# Substitutions in a nanobody against Cadherin-17

The target is a cadherin domain of human Cadherin-17: SQHVFQAKVSEDVAIGTKVGNVTAKDPEGLDISYSLRGDTRGWLKIDHVTGEIFSVAPLDREAGSPYRVQVVATEVGGSSLSSVSEFHLILMDVNDNPPRL

The starting nanobody, numbered sequentially along its chain, is: QVQLQESGGGLVQPGGSLRLSCAASGFTVSDYDMSWVRQAPGEGREWVSDITSRGGDTYYADSVKGRFTIARDNVKNTLYLLMDSLKSDDTAVYYCAREDKDYERGILYFYWGQGTQVTVSS

Predicted structure:
């Protein structure tokens, strides 16, 4: 219910880079299918099995930061119940300190 | 070796339909997650649809749900995008892509085709 996932990445991150991960657990152990909702710019793609989120386009801090999308987790098989979380991607200026190792 | 060749684009009026094809060589399309991505003039690329290798499950961007259908034909080794109810906003170069995921490094590699132009205008 309070479930906003956040990640910070440089806006110059290469296409195809993992920018976040959202996972859900099913109390009954059913498989979960992930999808994105509200990604109006088409910048992101989610791995439908793992919940890993990747960039598919160059990111632009001036076009919006934080960039907000919803992650929909759906039970596979049976009732197809779903839950929704928010994912906020915070884009950092390339002039910021690059201490990533 | 690995090649993807898109075709089927063209000029169409709003409300029209097109079927895009992506002929693959050098690999079997059902062994990989495959996607369609589009790029409108002056814009970045936008993910449109994908189909999983396991199970053949299909997923769509909000902007195309209910209008586009991704499909594959394993006999012809070809990926399709069936586009109905086309709008001017659908004007773009459409690329098919094979997805290679490096789970250990967290990197998704795309092998792109050359693209096919879709233009929706009156």

All structures and outcomes here are computed predictions, untested by experiment.

## The binder's CDR2 and CDR3 loops

Step 1 puts alanine in place of Tyr59 in CDR2 and, in CDR3, glutamate in place of Tyr103, leucine in place of Ile107 and tyrosine in place of Phe110. Due to these substitutions, the predicted interaction is undermined. Neither this variant nor the starting nanobody has a reliable position on the target, so contacts cannot explain the loss. The parent sequence, meaning the best design so far, stays as it is.

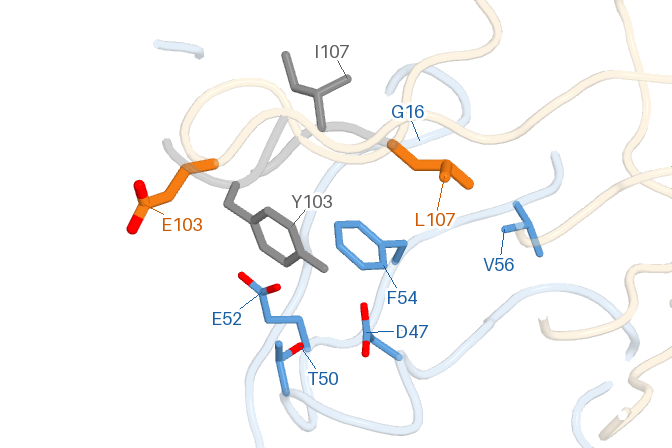
Leucine in place of Ile107 and glutamate in place of Tyr103, old side chains gray and new ones orange, with target Gly16, Glu52 and Phe54 in blue. Throughout, dashed lines are the polar contacts of just the one model drawn; the text follows the consensus of the predictions, so the two can differ.

Step 2 tries histidine in place of Tyr59, tyrosine in place of Lys101, phenylalanine in place of Ile107 and glutamine in place of Leu108. When introduced into this binder, they impair predicted binding. CDR3 gives up a positive charge and gains aromatic rings, without finding a dependable pose.

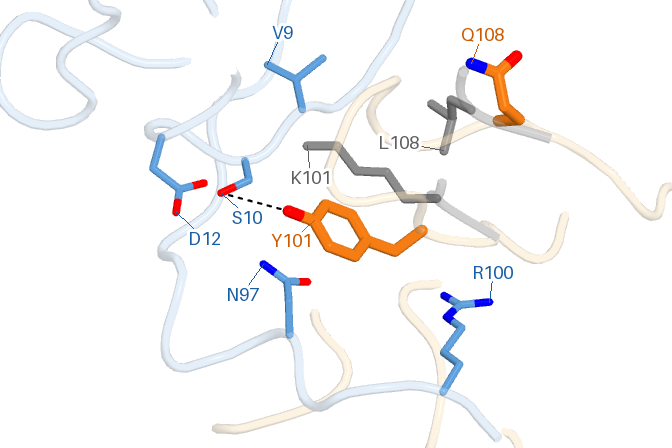
Glutamine in place of Leu108 and tyrosine in place of Lys101, the parent overlaid on the new pose, with target Val9, Asp12 and Arg100.

Step 3 has histidine in place of Tyr103 and tyrosine in place of Leu108. The effect on modelled binding, judged against the parent sequence, is a reduction. Both new rings can form hydrogen bonds, but no partners can be assigned to them.

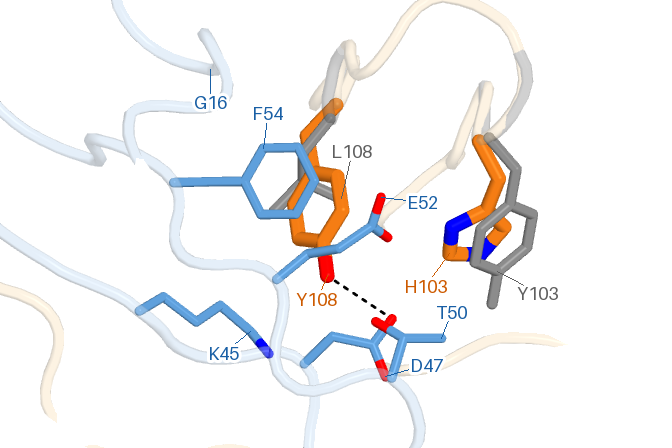
Tyrosine in place of Leu108 and histidine in place of Tyr103, with target Lys45, Glu52 and Phe54.

Step 4, with leucine in place of Lys101 and serine in place of Tyr103, is predicted to give a worse binder. A charge and a large ring leave CDR3 together, and either could be responsible.

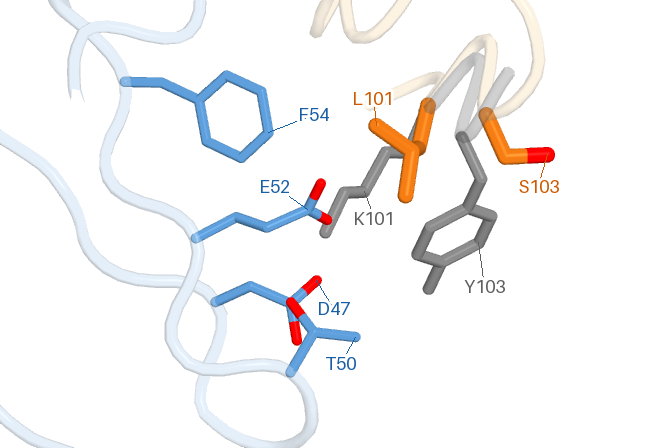
Leucine in place of Lys101 and serine in place of Tyr103, with target Asp47, Glu52 and Phe54.

## Binder position 50 and CDR3

The step 5 variant, with tyrosine in place of both Asp50 and Gly106, has lower predicted affinity than the parent sequence. CDR2 loses an acid and CDR3 a flexible glycine, but the placement is too uncertain to show which matters.

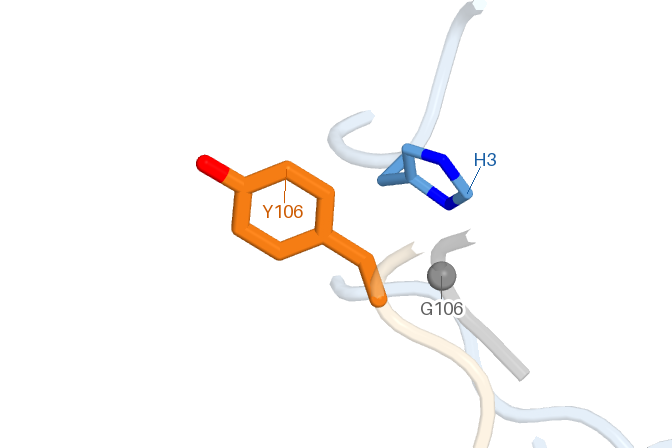
Tyrosine in place of Gly106, the parent overlaid on the new pose, with target His3.

Step 6 puts tryptophan in place of Glu99, aspartate in place of Lys101, glutamine in place of Gly106 and methionine in place of Phe110. With these substitutions, the computed interaction is weakened. Position 101 reverses its charge, though no trustworthy structure ties that to the result.

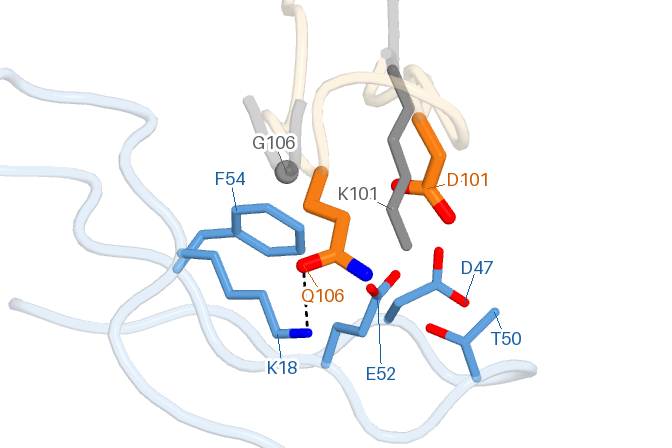
Aspartate in place of Lys101 and glutamine in place of Gly106, with target Lys18, Asp47 and Glu52.

Step 7 brings tyrosine in place of each of Asp50, Ile107 and Phe110, and histidine in place of Leu108. Introduced together, they impair predicted binding. Tyrosine is common in antibody interfaces, yet adding it here produces no well-defined complex.

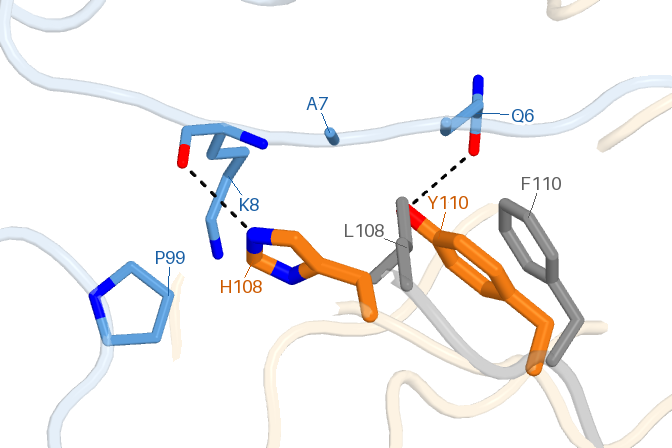
Histidine in place of Leu108 and tyrosine in place of Phe110, the parent overlaid on the new pose, with target Gln6, Lys8 and Pro99.

Step 8 uses proline in place of Asp50, leucine in place of both Tyr103 and Gly106, and isoleucine in place of Phe110. The expected effect is a reduction in binding. The loops become more hydrophobic, and where they would meet the target remains unclear.

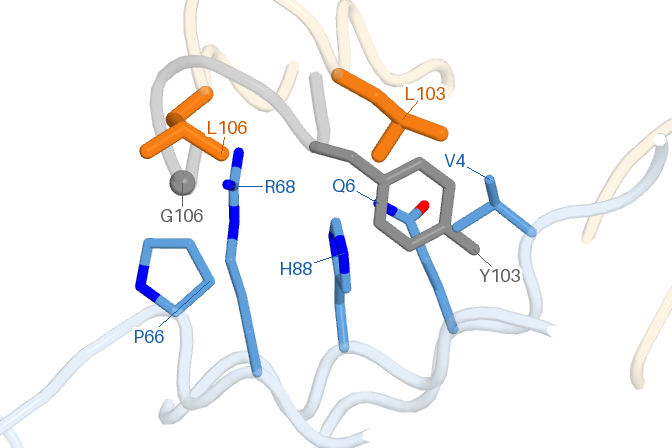
Leucine in place of Gly106 and Tyr103, the parent overlaid on the new pose, with target Val4, Pro66 and Arg68.

## The middle of CDR3 and nearby CDR2

Step 9 has glycine in place of Asp100, tyrosine in place of Lys101, aspartate in place of Gly106 and lysine in place of Ile107. By the prediction, this is probably a worse binder. The charges move along CDR3 while their sum stays the same, and the pose is still unresolved.

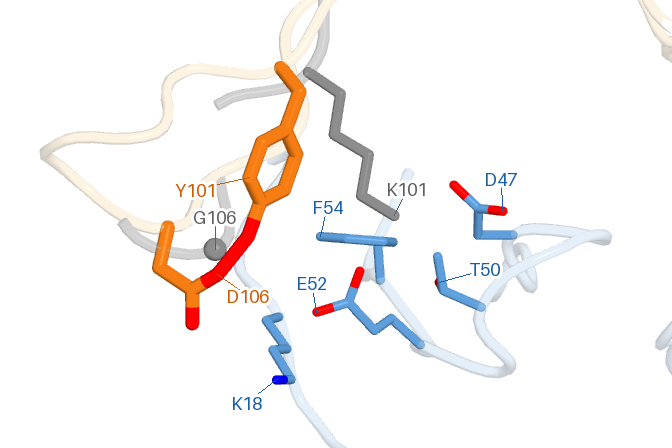
Aspartate in place of Gly106 and tyrosine in place of Lys101, with target Lys18, Asp47 and Glu52.

The step 10 variant carries threonine in place of Tyr59, asparagine in place of Tyr103, tryptophan in place of Gly106 and isoleucine in place of Leu108. Its computed affinity is lower than that of the parent sequence. Tryptophan may restrict a turn that glycine allows, but no reliable geometry confirms this.

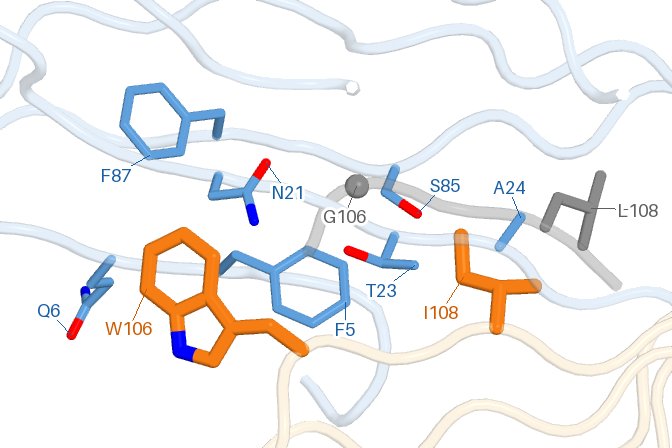
Tryptophan in place of Gly106 and isoleucine in place of Leu108, the parent overlaid on the new pose, with target Phe5, Thr23 and Phe87.

Step 11 puts tyrosine in place of Lys101, serine in place of Tyr103, lysine in place of Ile107 and leucine in place of Phe110. Due to this combination, the modelled interaction is undermined. There are no firm contacts from which to read a cause.

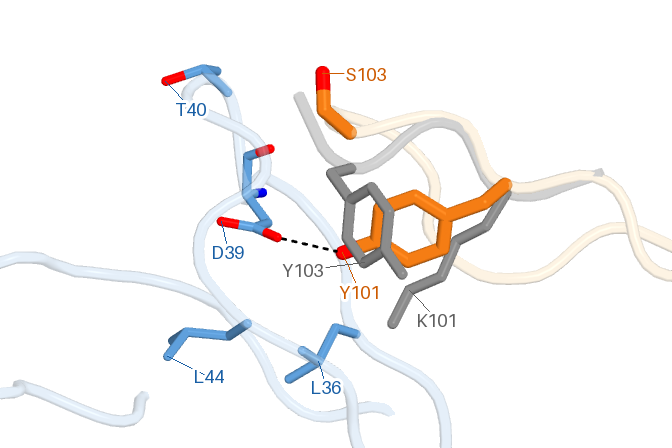
Tyrosine in place of Lys101 and serine in place of Tyr103, the parent overlaid on the new pose, with target Leu36, Asp39 and Leu44.

Step 12 tries serine in place of Tyr59 and valine in place of Lys101. In this binder, the pair impairs predicted binding. Both side chains lose reach, although what they might have touched is unknown.

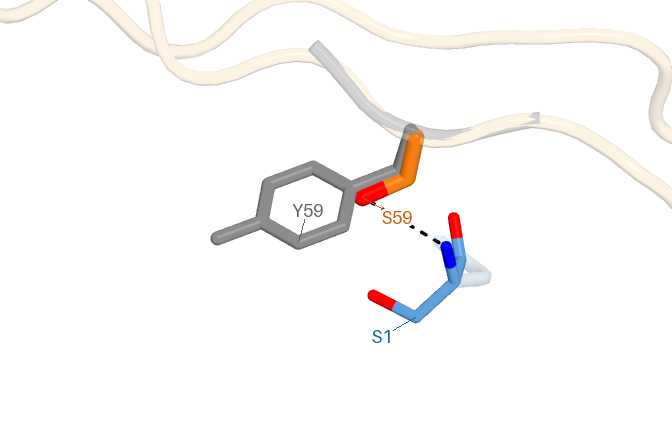
Serine in place of Tyr59, the parent overlaid on the new pose, with target Ser1.

Step 13 has arginine in place of Lys101 and valine in place of Leu108. The effect on computed binding is a reduction, even though charge and hydrophobic character are preserved. The uncertain pose offers no explanation, and the starting nanobody remains the parent sequence.

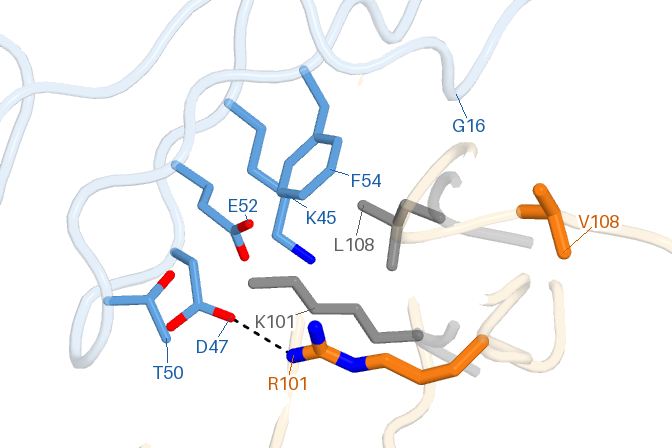
Arginine in place of Lys101 and valine in place of Leu108, with target Lys45, Asp47 and Phe54.

Step 14 puts isoleucine in place of Gly55 in CDR2, with serine in place of Tyr103, arginine in place of Ile107 and aspartate in place of Tyr109. This is predicted to be a far better binder, and it becomes the parent sequence.

The nanobody now takes a defined position. Its Arg107 hydrogen-bonds to the backbone of target Ile15 and Gly16, rests against that glycine and also hydrogen-bonds to target Thr17. Arginine's long side chain ends in several hydrogen-bond donors, which suit the exposed carbonyls of a loop, whereas isoleucine's has none. Binder Ile55, Ser103 and Asp109 make no consistent contact with the target. Arg107 is therefore a plausible source of the gain, but the accompanying substitutions could help by reshaping the loops or removing obstructive rings.

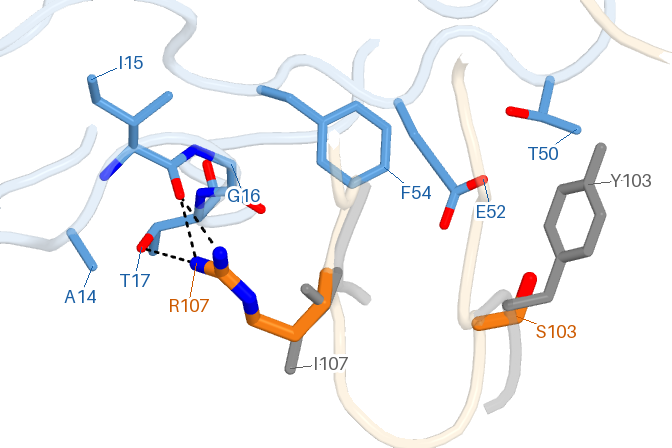
Arginine in place of Ile107 and serine in place of Tyr103, with target Ile15, Gly16, Thr17 and Glu52.

The step 15 variant has proline in place of Gly56, tyrosine in place of Lys101, and lysine in place of both Arg107 and Asp109. Its predicted affinity is far lower than that of the parent sequence, which is kept.

In the parent, binder Lys101 forms salt bridges with target Asp47 and Glu52, hydrogen-bonds to target Thr50 and lies against target Phe54. Lysine fits this patch because it offers a positive tip to the acids and a hydrocarbon stem to the ring. Tyrosine cannot supply that charge, the arginine at 107 goes too, and the variant has no reliable pose. Binder Gly56 and Asp109 have no stable contacts to lose, though changing them could act indirectly.

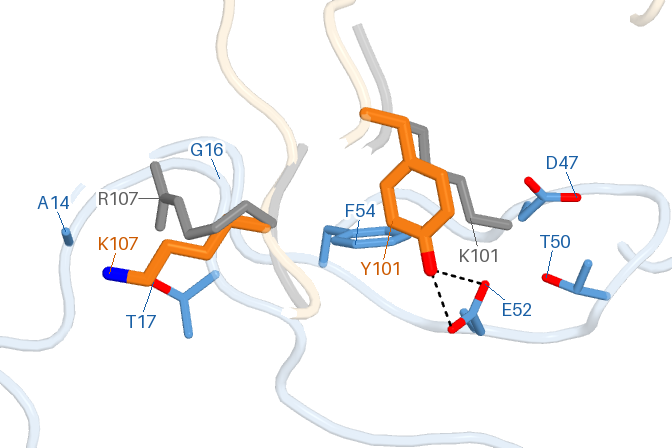
Tyrosine in place of Lys101 and lysine in place of Arg107, with target Gly16, Asp47 and Glu52.

## The target surface from Lys45 to Val56

Step 16 puts lysine in place of Arg105 and isoleucine in place of Phe110 in CDR3. Due to these substitutions, the predicted interaction is reinforced, and both pass into the parent sequence.

Neither residue at binder position 105 holds a contact with the target. Ile110 sits against target Val56, as phenylalanine does before the change, while binder Lys101 loses its hydrogen bond to target Thr50. The smaller, branched side chain may fit the valine better, but the contacts do not clearly explain the gain, and neither substitution is tested alone.

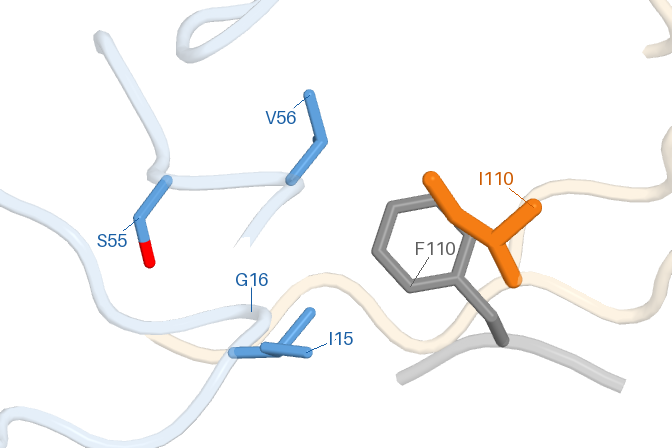
Isoleucine in place of Phe110, with target Ile15, Gly16, Ser55 and Val56.

Step 17 tries glutamine in place of Asp50 and tryptophan in place of Lys101. When introduced into this binder, they severely impair predicted binding and are dropped.

In the parent sequence, Asp50 forms a salt bridge with target Lys45 and both touches and hydrogen-bonds to target His48. Binder Lys101 pairs with target Asp47 and Glu52. Both replacements are neutral, tryptophan is also bulky, and the variant can no longer be placed with confidence. This suggests that complementary charges help orient the nanobody, without showing which position matters more.

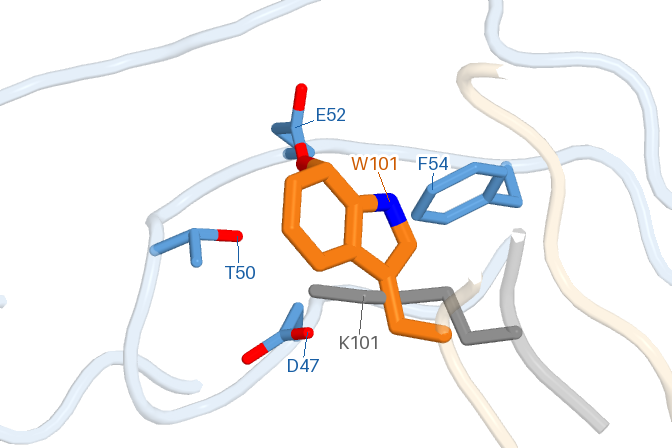
Tryptophan in place of Lys101, with target Asp47, Thr50, Glu52 and Phe54.

## The target loop from Ile15 to Lys18

Step 18 has glutamate in place of Arg107 and glutamine in place of Leu108. The effect on modelled binding, judged against the parent sequence, is a large reduction, so neither is retained.

Binder Leu108 makes a main-chain hydrogen bond with the backbone of target Gly16 while its side chain nestles against target Lys45 and Phe54. Polar glutamine is probably a poorer partner for that ring and lysine stem. Glutamate, in turn, cannot donate the hydrogen bonds that Arg107 gives to the target loop. With both changes, the defined pose disappears.

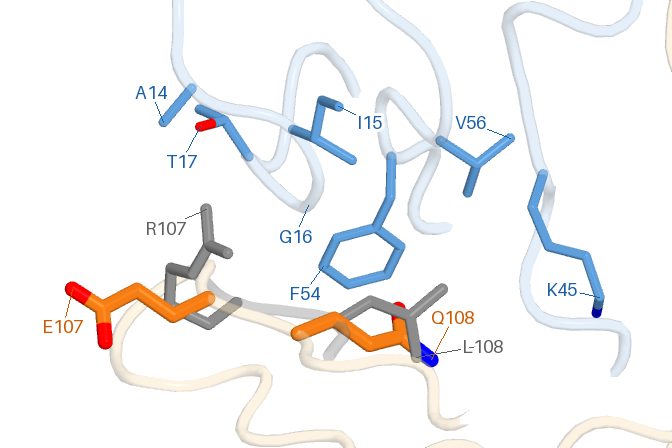
Glutamine in place of Leu108 and glutamate in place of Arg107, the variant overlaid on the parent's pose, with target Gly16, Lys45 and Phe54.

Step 19 puts glycine in place of Ile55, arginine in place of Ser103, aspartate in place of Gly106 and lysine in place of Arg107. The prediction points to a far worse binder, and the parent sequence stands.

Binder Lys107 still touches target Gly16 and bonds to the backbone of target Ile15, but lacks arginine's hydrogen bonds to Gly16 and Thr17. Binder Ser103, which in this parent hydrogen-bonds to target Glu52, gives way to an arginine with no lasting partner. Asp106 preserves the main-chain bond to target Lys18, and position 55 has no regular contact either way. Binder Lys101 regains its bond to target Thr50 but loses its packing against target Asp47. The thinner hydrogen bonding at 103 and 107 is a reasonable explanation, though no substitution is isolated.

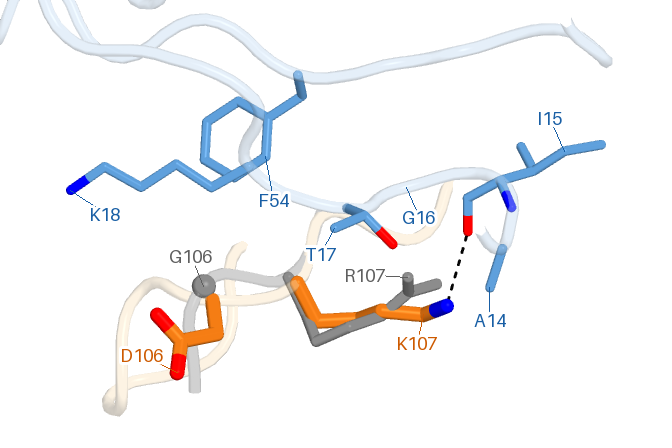
Lysine in place of Arg107 and aspartate in place of Gly106, with target Ile15, Gly16, Thr17 and Lys18.

## The interface as a whole

The best design combines the substitutions of steps 14 and 16: QVQLQESGGGLVQPGGSLRLSCAASGFTVSDYDMSWVRQAPGEGREWVSDITSRIGDTYYADSVKGRFTIARDNVKNTLYLLMDSLKSDDTAVYYCAREDKDSEKGRLDIYWGQGTQVTVSS

It carries Ile55, Ser103, Lys105, Arg107, Asp109 and Ile110, and is predicted to bind far better than the starting nanobody. Confidence in its modelled interface is moderate.

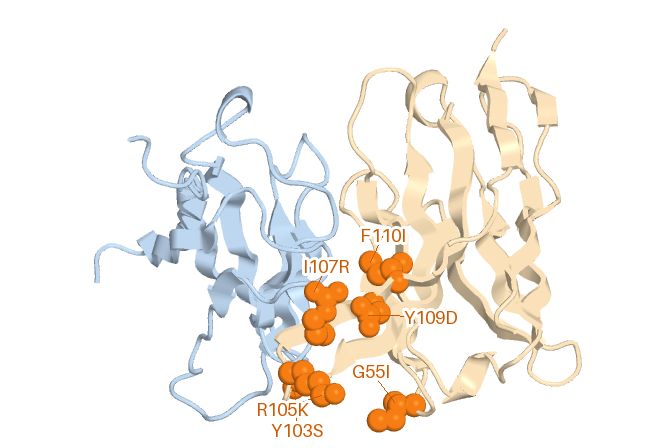
The final complex, target pale blue and binder pale orange, with side chains that differ from the start as orange spheres.

The predictions favor a CDR3 that runs along the target loop from Ile15 to Lys18. Binder Arg107 supplies hydrogen bonds that lysine only partly reproduces, while Gly106 and Leu108 bond through their backbones. Aliphatic side chains suit the neighboring surface, with binder Leu108 against target Lys45 and Phe54, and Ile110 against target Val56.

They also favor matched charges: binder Lys101 for target Asp47 and Glu52, binder Asp50 and Glu99 for target Lys45, and framework Asp62 for target Arg37. A small hydroxyl side chain at binder position 103 reaches target Glu52. Aromatic packing comes from framework Trp47, on target Lys45 and Val56, and from binder Tyr59, on target His48. The framework residues are never varied, so their roles rest on the modelled structure alone.

The changes to avoid, on these predictions, are removing the charge at binder position 50 or 101, replacing Arg107 or Gly106, and making position 108 polar. Each warning comes from substitutions made in groups, so the cost of any single one remains an inference.